Mutational analysis of a minibinder against an archaeal zinc-binding protein

The target is a zinc-binding protein from Archaea.

Target sequence: MLIPMIGIVACGGEEISEGTVTRVATRIVMEELKPTQTMVICLPLYISGKEDERAFVRKQPTIIVDGCDKGCAEKVIKMNGGNVAAVIRVSDVMRAYGLKSNSRRKLDEESEKLARKVAEKIAEEVDRIIGEMTKQTAMKFNI

Starting binder sequence: QKFSLKKAFSGDFAEEIKEYFRKLAEELLKYKGSNPDEVESLLKHFILTAAQLVAETGSEADKEAFVEFFKEVIKISKEKNIEEILSGLKEILQ

This is the structural model for those sequences.
Amino acid sequence: MLIPMIGIVACGGEEISEGTVTRVATRIVMEELKPTQTMVICLPLYISGKEDERAFVRKQPTIIVDGCDKGCAEKVIKMNGGNVAAVIRVSDVMRAYGLKSNSRRKLDEESEKLARKVAEKIAEEVDRIIGEMTKQTAMKFNI
Amino acid sequence: QKFSLKKAFSGDFAEEIKEYFRKLAEELLKYKGSNPDEVESLLKHFILTAAQLVAETGSEADKEAFVEFFKEVIKISKEKNIEEILSGLKEILQ
């Protein structure tokens, strides 16, 4: 059985709608774009010190998806020794594509487009990380 | 030169390792899309998982045989031909 090799940690915040976008985007990645390569990490279990989550994030490359420039999920993972392979911020995607998010709960049509765009960015990072792992593995076997 | 995954797979691995590789190939054969970039990514995921098993449990002979298998999987992944890739995986199951 193929075991996911890349972790995704979404923003846990409910203060702004960008938080909801991170969780919707990571769900799109896990269910549609990269279902065999990725695993969404439970941030509360990670923070509480659950060894399964801590060990996975320590050993496997993990993509952080924060809602805003405060970078809270990134900080939590880094301060606990997690393997941060990439950081994506919804606020950066909003600025780059001129998209908005306007509800903390129910996403409107524009927010759904934003979530899809964020998911595509996550999937691009998954491909990049797998490529780097492949090159490192080739070197390990003297290829 | 035309090598198949079956040729690179046959004869050189311990049977327990071969069976594990077959189980991984079965999971890949469940892929039903048509996106060649996704297939390439899945093949890389397959070979990385296999590499971890060989590194952790393989004999020196298994590790040496894995070099050619790794090369063949990467070569096929770059062809981006879904039918050829699926055919190669099915040959491993025989």

All structures and changes in binding described here are computed predictions, not measurements.

Trial 1 introduces A51I, and the variant's predicted affinity is far lower than that of the starting binder. Ala51, in binder helix 3, lies against target Phe141, whereas the isoleucine variant has no reliably modelled binding mode. A bulky, branched side chain probably does not fit so close to the aromatic ring. The starting binder remains the parent sequence, on which the next trial is built.

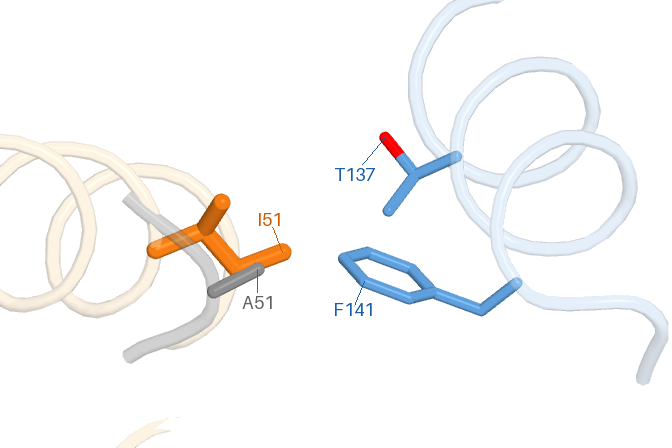
A51I beside target Thr137 and Phe141, with the old side chain in gray, the new one in orange and target residues in blue. Only one of the repeated predictions is pictured each time, with dashes for its possible hydrogen bonds; the text follows the consensus of the predictions, so the two can differ.

In trial 2, A50S is predicted to destabilize the complex severely. Ala50, also in binder helix 3, has no persistent contact with the target, yet the serine variant cannot be placed with confidence. Contacts do not explain this, although a polar hydroxyl might disturb the binder's own helix or packing. The mutation is discarded.

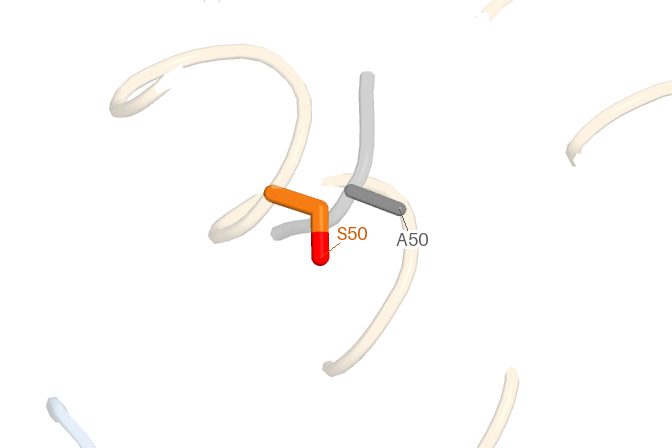
A50S, with no target residue near enough to be drawn.

For Q52E, in trial 3, predicted binding is higher. Gln52 of binder helix 3 makes no lasting target contact, while Glu52 rests against target Met5. Elsewhere, the backbone of binder Ser41 gains a hydrogen bond to target Gln37, and binder Lys44 and His45 reach target Thr134 and Pro4, respectively. Binder Glu27 loses contacts with target Met1 and Leu2. The benefit may come from a small resettling of helix 3 more than from the charge itself. This variant becomes the parent sequence.

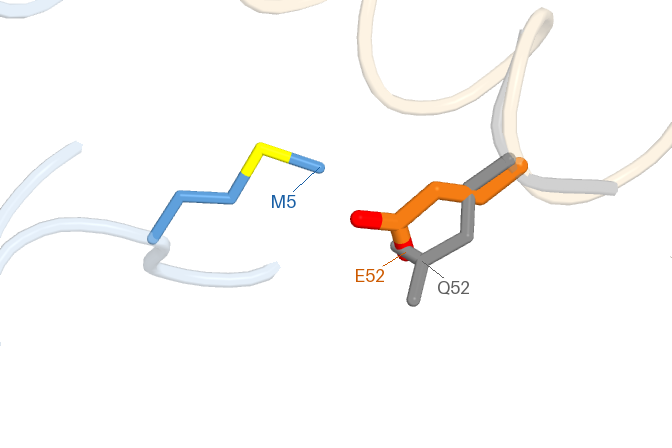
Q52E beside target Met5.

After L48M, T49E and V54S, combined in trial 4, the computed affinity is far lower. In helix 3 of the parent sequence, Leu48 packs against target Met5 and Met133, binder Thr49 grazes target Met5, and binder Val54 meets target Phe141. No dependable pose emerges for the variant. Placing a charge and a hydroxyl beside nonpolar residues is a plausible cause, but no single mutation can be blamed, and none is kept.

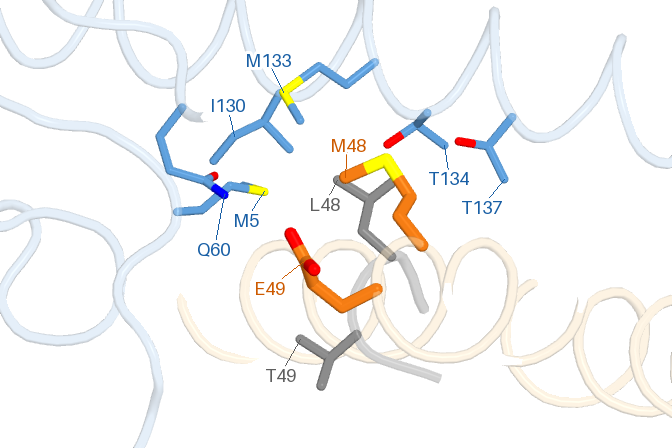
L48M and T49E among target Met5, Gln60, Ile130, Met133, Thr134 and Thr137.

In trial 5, L48D produces much looser predicted binding than the parent sequence. Binder Asp48 still touches target Met133 and forms hydrogen bonds to target Thr134 and Thr137, but it gives up the leucine's contact with target Met5. Binder His45 also leaves that methionine, and its hydrogen bond moves from the backbone of target Ile3 to that of Pro4. The new bonds apparently cannot repay the cost of stripping water from a carboxylate in a largely hydrophobic site. Leucine is retained.

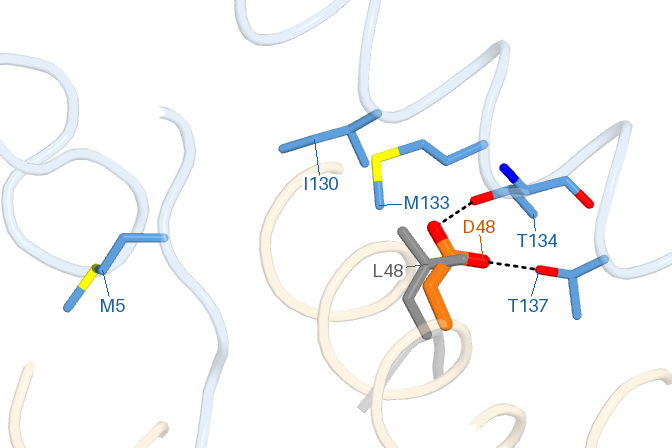
L48D with target Met5, Ile130, Met133, Thr134 and Thr137.

Trial 6 tests I74L, and the modelled affinity is lower than that of the parent sequence. At this position in binder helix 4, isoleucine only brushes target Thr134, and leucine is similarly marginal against target Thr134, Ala138 and Ile143. Binder Ala51 and Val67 gain contact with target Phe141, but the packing on target Pro4, Met5 and Thr134 that arrived with Q52E disappears. That exchange may account for the decline, and the mutation is dropped.

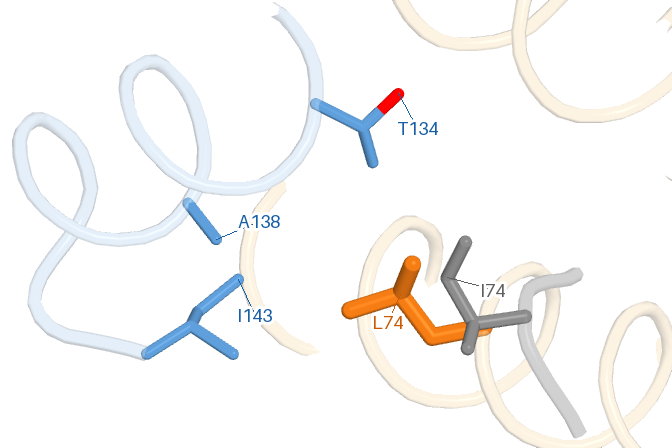
I74L near target Thr134, Ala138 and Ile143.

The predicted outcome of F46Y, F66P and I74M in trial 7 is a strongly destabilized complex. Beforehand, binder Phe46 in helix 3 contacts target Leu2, binder Phe66 in helix 4 contacts target Phe141, and binder Ile74 skims target Thr134. The variant finds no convincing bound arrangement. Proline is a natural suspect, since it removes an aromatic ring and interrupts helical hydrogen bonding, but its effect is not isolated. The parent sequence stands.

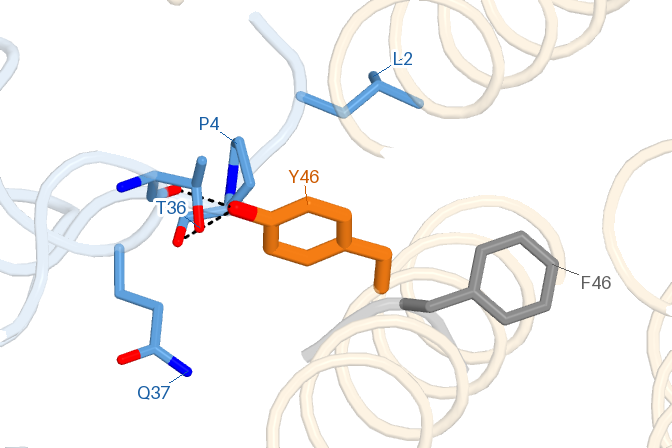
F46Y with target Leu2, Pro4, Thr36 and Gln37.

For L42N, F46K and V67I, in trial 8, computed binding is far lower. Binder Leu42 and Phe46 in helix 3 and Val67 in helix 4 originally lie against target Gln37, Leu2 and Ile143, respectively. The variant's pose is too uncertain to assign new contacts. Exchanging hydrophobic side chains for an amide and a charge could weaken both the interface and the binder's fold. All three mutations are set aside.

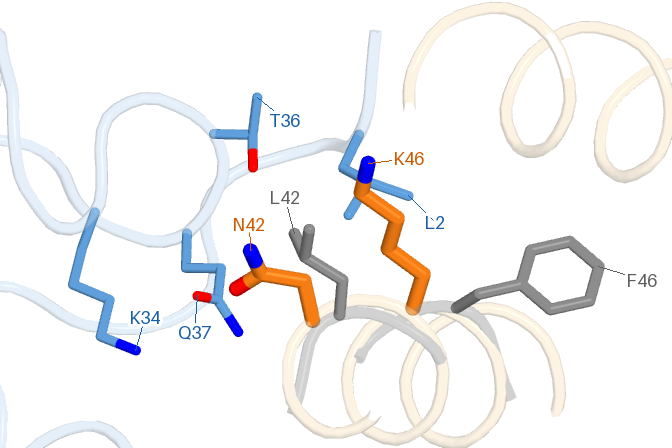
L42N and F46K, with the variant superposed on the earlier design's pose, near target Leu2, Lys34, Thr36 and Gln37.

After K44R, T49Q and T57H, all in binder helix 3, the predicted affinity in trial 9 is much lower. Binder Arg44 contacts target Ile130, where the lysine contacted target Thr134. Binder Gln49 replaces a glancing contact on target Met5 with packing on target Leu2 and a hydrogen bond to the backbone of target Ile3. Binder position 57 has no stable target contact in either form. These contacts offer no clear reason for so large a loss, and the set is rejected.

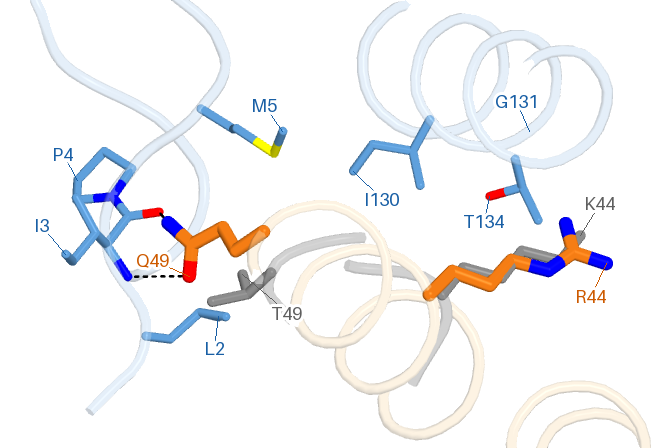
T49Q and K44R with target Leu2, Ile3, Pro4, Met5, Ile130, Gly131 and Thr134.

In trial 10, H45I, A51L and F66M together produce far looser modelled binding. Binder His45 sits centrally in helix 3, touching target Leu2, Pro4, Met5, Gln37 and Ile130 and hydrogen bonding to the backbone of target Ile3. Binder Ala51 lies just within reach of target Thr137 and Phe141, and binder Phe66 packs against the latter. The variant has no trustworthy pose. Crowding at position 51 would agree with A51I, though the other mutations may contribute. None is carried forward.

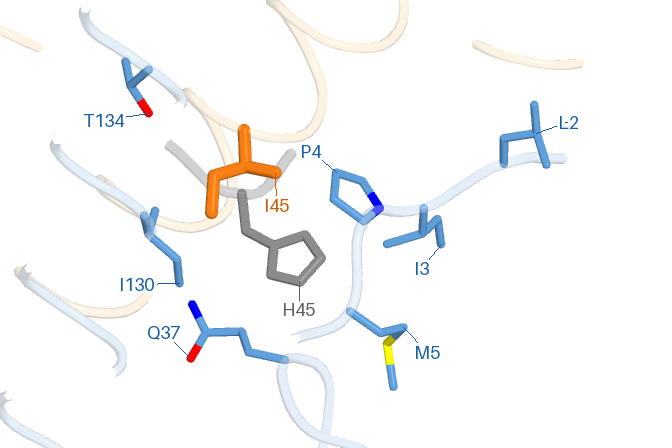
H45I surrounded by target Leu2, Ile3, Pro4, Met5, Gln37, Ile130 and Thr134.

Trial 11 combines E27Q, L48I and T49Q, and the variant's predicted affinity is higher than that of the parent sequence. In binder helix 2, Glu27 lay against target Thr36, whereas Gln27 covers target Met1 and Leu2 and hydrogen bonds to the Leu2 backbone. Binder Ile48 keeps the contacts with target Met5 and Met133 and adds Thr134. Binder Gln49, reaching further than threonine, packs against target Leu2 and Ile3 and bonds to the backbone of target Met1 and Ile3. Binder Leu24 and Leu28 also gain contacts with this N-terminal segment, although binder Glu52 leaves target Met5.

Glutamine can both donate and accept hydrogen bonds, which probably suits the exposed backbone of a loop. However, T49Q was also part of the unfavorable set in trial 9, so the gain can be assigned only to the combination. All three mutations join Q52E in the parent sequence.

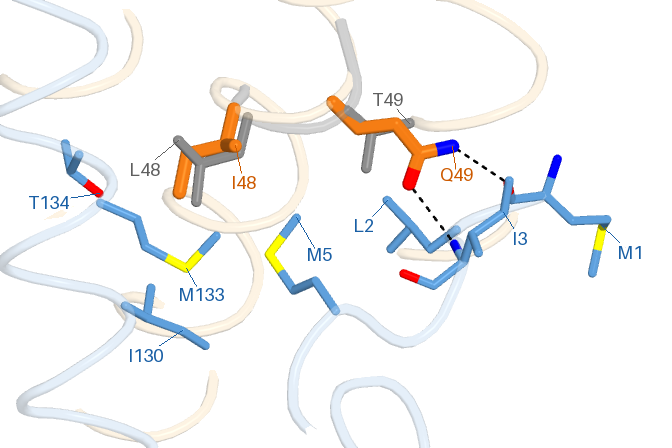
L48I and T49Q with target Met1, Leu2, Ile3, Met5, Ile130, Met133 and Thr134.

In trial 12, Y20L is computed to destabilize the complex. Tyr20 of binder helix 2 has no consistent target contact, while Leu20 reaches target Leu2. At the same time, binder Gln27 loses its packing and hydrogen bond with that residue and bonds to target Thr36 instead, and binder Leu24 loses target Met1. The added hydrophobic contact seems to displace a better arrangement around the target's N-terminus. Tyrosine stays.

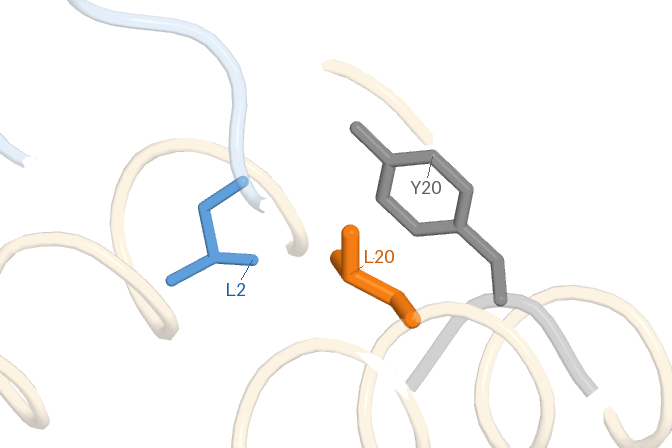
Y20L beside target Leu2, with the old binder superposed on the new pose.

For Y20L, E38D and H45I, in trial 13, binding is predicted to be lower. Binder Leu20 contacts target Met1 and Leu2, and binder Gln27 again shifts to target Thr36. In binder helix 3, Glu38 scarcely reached target Leu33. Its replacement forms a salt bridge with target Lys34 and a backbone hydrogen bond to target Gln37, but sits near the like charge of target Asp127. Binder Ile45 packs against target Met5, Gln37 and Ile130 without the histidine's hydrogen bond to target Ile3. Since Y20L is unfavorable alone, the effects of the other two remain unresolved. The parent sequence is unchanged.

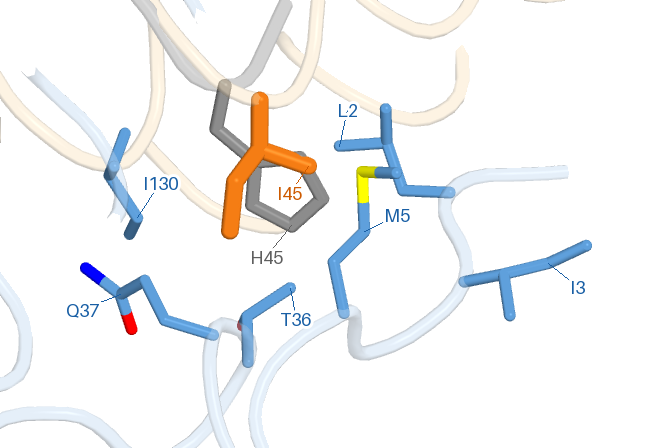
H45I with target Leu2, Ile3, Met5, Thr36, Gln37 and Ile130.

After K23S, Q27I and A55E in trial 14, the expected affinity is far lower. In binder helix 2, Ser23 gains a hydrogen bond to the backbone of target Met1 that lysine lacked. Binder Ile27 still touches target Leu2 but cannot bond to its backbone, and binder Leu24 and Leu28 lose their hold on the N-terminus. Binder position 55, in helix 3, trades a faint contact with target Phe141 for one with Lys140. A weaker grip by helix 2 is a likely explanation, and the mutations are not retained.

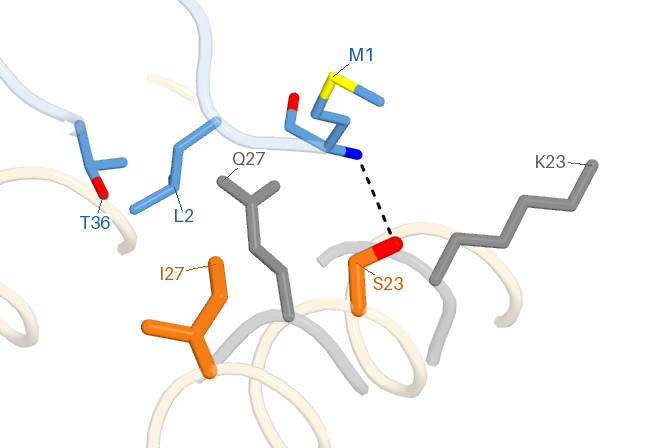
Q27I and K23S near target Met1, Leu2 and Thr36.

In trial 15, L28V, F66V and F70T give much looser predicted binding than the parent sequence. Binder Leu28 had contacted target Leu2. In helix 4, binder Phe66 had met target Phe141, and binder Phe70 had spanned target Thr137, Ala138 and Ile143. With all three side chains shortened, no well-defined complex is obtained, presumably because too much hydrophobic packing is removed. The larger residues are kept.

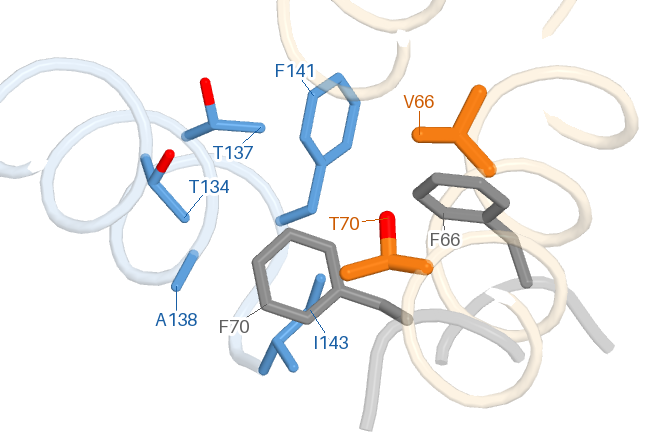
F70T and F66V facing target Thr134, Thr137, Ala138, Phe141 and Ile143.

Trial 16 introduces Q27I, H45I and V67A, and the modelled affinity falls far below that of the parent sequence. Binder Ile27 only grazes target Met1 and Leu2. Binder Ile45 contacts target Met5, Gln37 and Ile130 but no longer Leu2 or Thr36, and binder Ala67 meets target Phe141 instead of Ile143. Neither isoleucine can make its predecessor's hydrogen bond to the target backbone, and binder Leu24 and Leu28 lose target Leu2. This again suggests a loosened hold on the N-terminus. The variant is discarded.

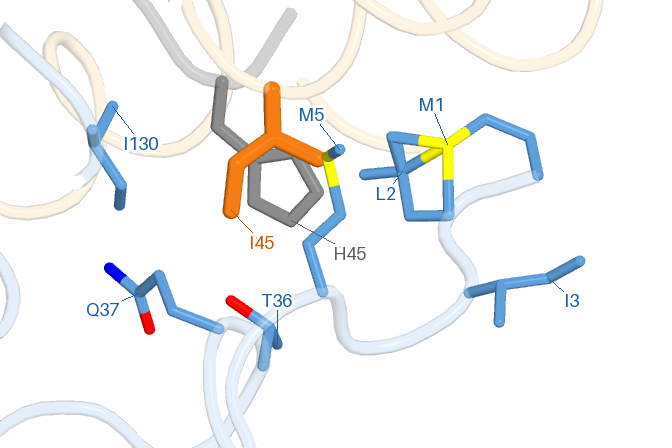
H45I among target Met1, Leu2, Ile3, Met5, Thr36, Gln37 and Ile130.

In trial 17, K23S is predicted to leave the complex about as stable as before. Binder Lys23 makes no sustained target contact, and Ser23 only brushes target Met1, as expected of a tolerant position at the interface edge. The loss in trial 14 therefore more likely involves Q27I, A55E or both. The mutation is not adopted.

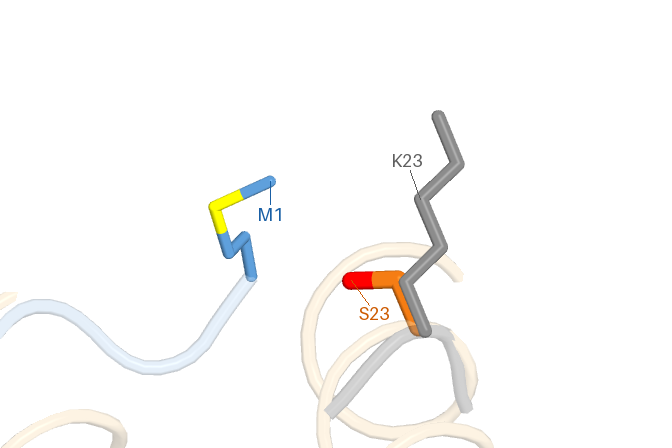
K23S beside target Met1.

The best design overall is the trial 11 variant, which carries E27Q, L48I, T49Q and Q52E. Its predicted binding is far better than that of the starting binder, and its interface is modelled with confidence.

Final binder sequence: QKFSLKKAFSGDFAEEIKEYFRKLAEQLLKYKGSNPDEVESLLKHFIIQAAELVAETGSEADKEAFVEFFKEVIKISKEKNIEEILSGLKEILQ

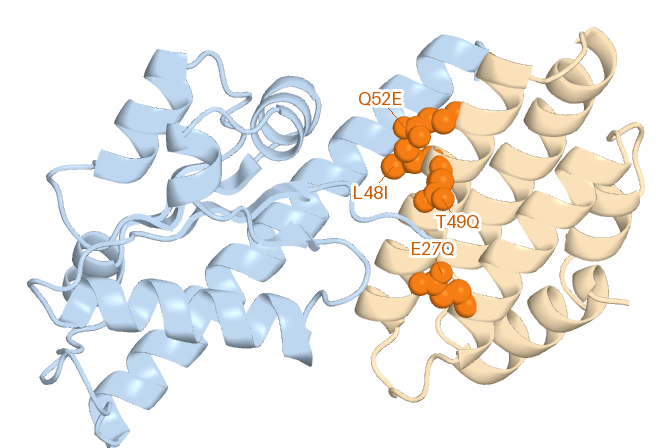
The whole final complex, with the target in pale blue, the binder in pale orange and side chains that differ from the start as orange spheres.

The predictions favor a binder that holds the target's N-terminal loop through both packing and hydrogen bonds to its backbone. Binder Leu24 and Leu28 supply nonpolar surface around target Leu2, while binder Gln27, His45 and Gln49 bond to the backbone of target Met1 through Ile3. Nearby, the small polar binder Ser41 bonds to target Gln37 and Asp127. Support for these individual roles comes from modelled contacts and combined mutations, and only glutamate at binder position 52 improves predicted binding as a single change.

Toward the target's C-terminus, the predictions favor hydrophobic side chains of matched size. These are isoleucine or leucine at binder position 48 against target Met5 and Met133, a small alanine at 51 with Val54 and Phe66 around target Phe141, and binder Val67 and Phe70 against target Ile143. They disfavor aspartate at 48, added bulk at 51 and, less certainly, removal of the helix 4 aromatic rings or of the side chains that bond to the target backbone. Binder Tyr20, Ala50 and Ile74 are also best retained, since the single mutation tried at each lowers predicted binding even though these residues have little direct contact with the target.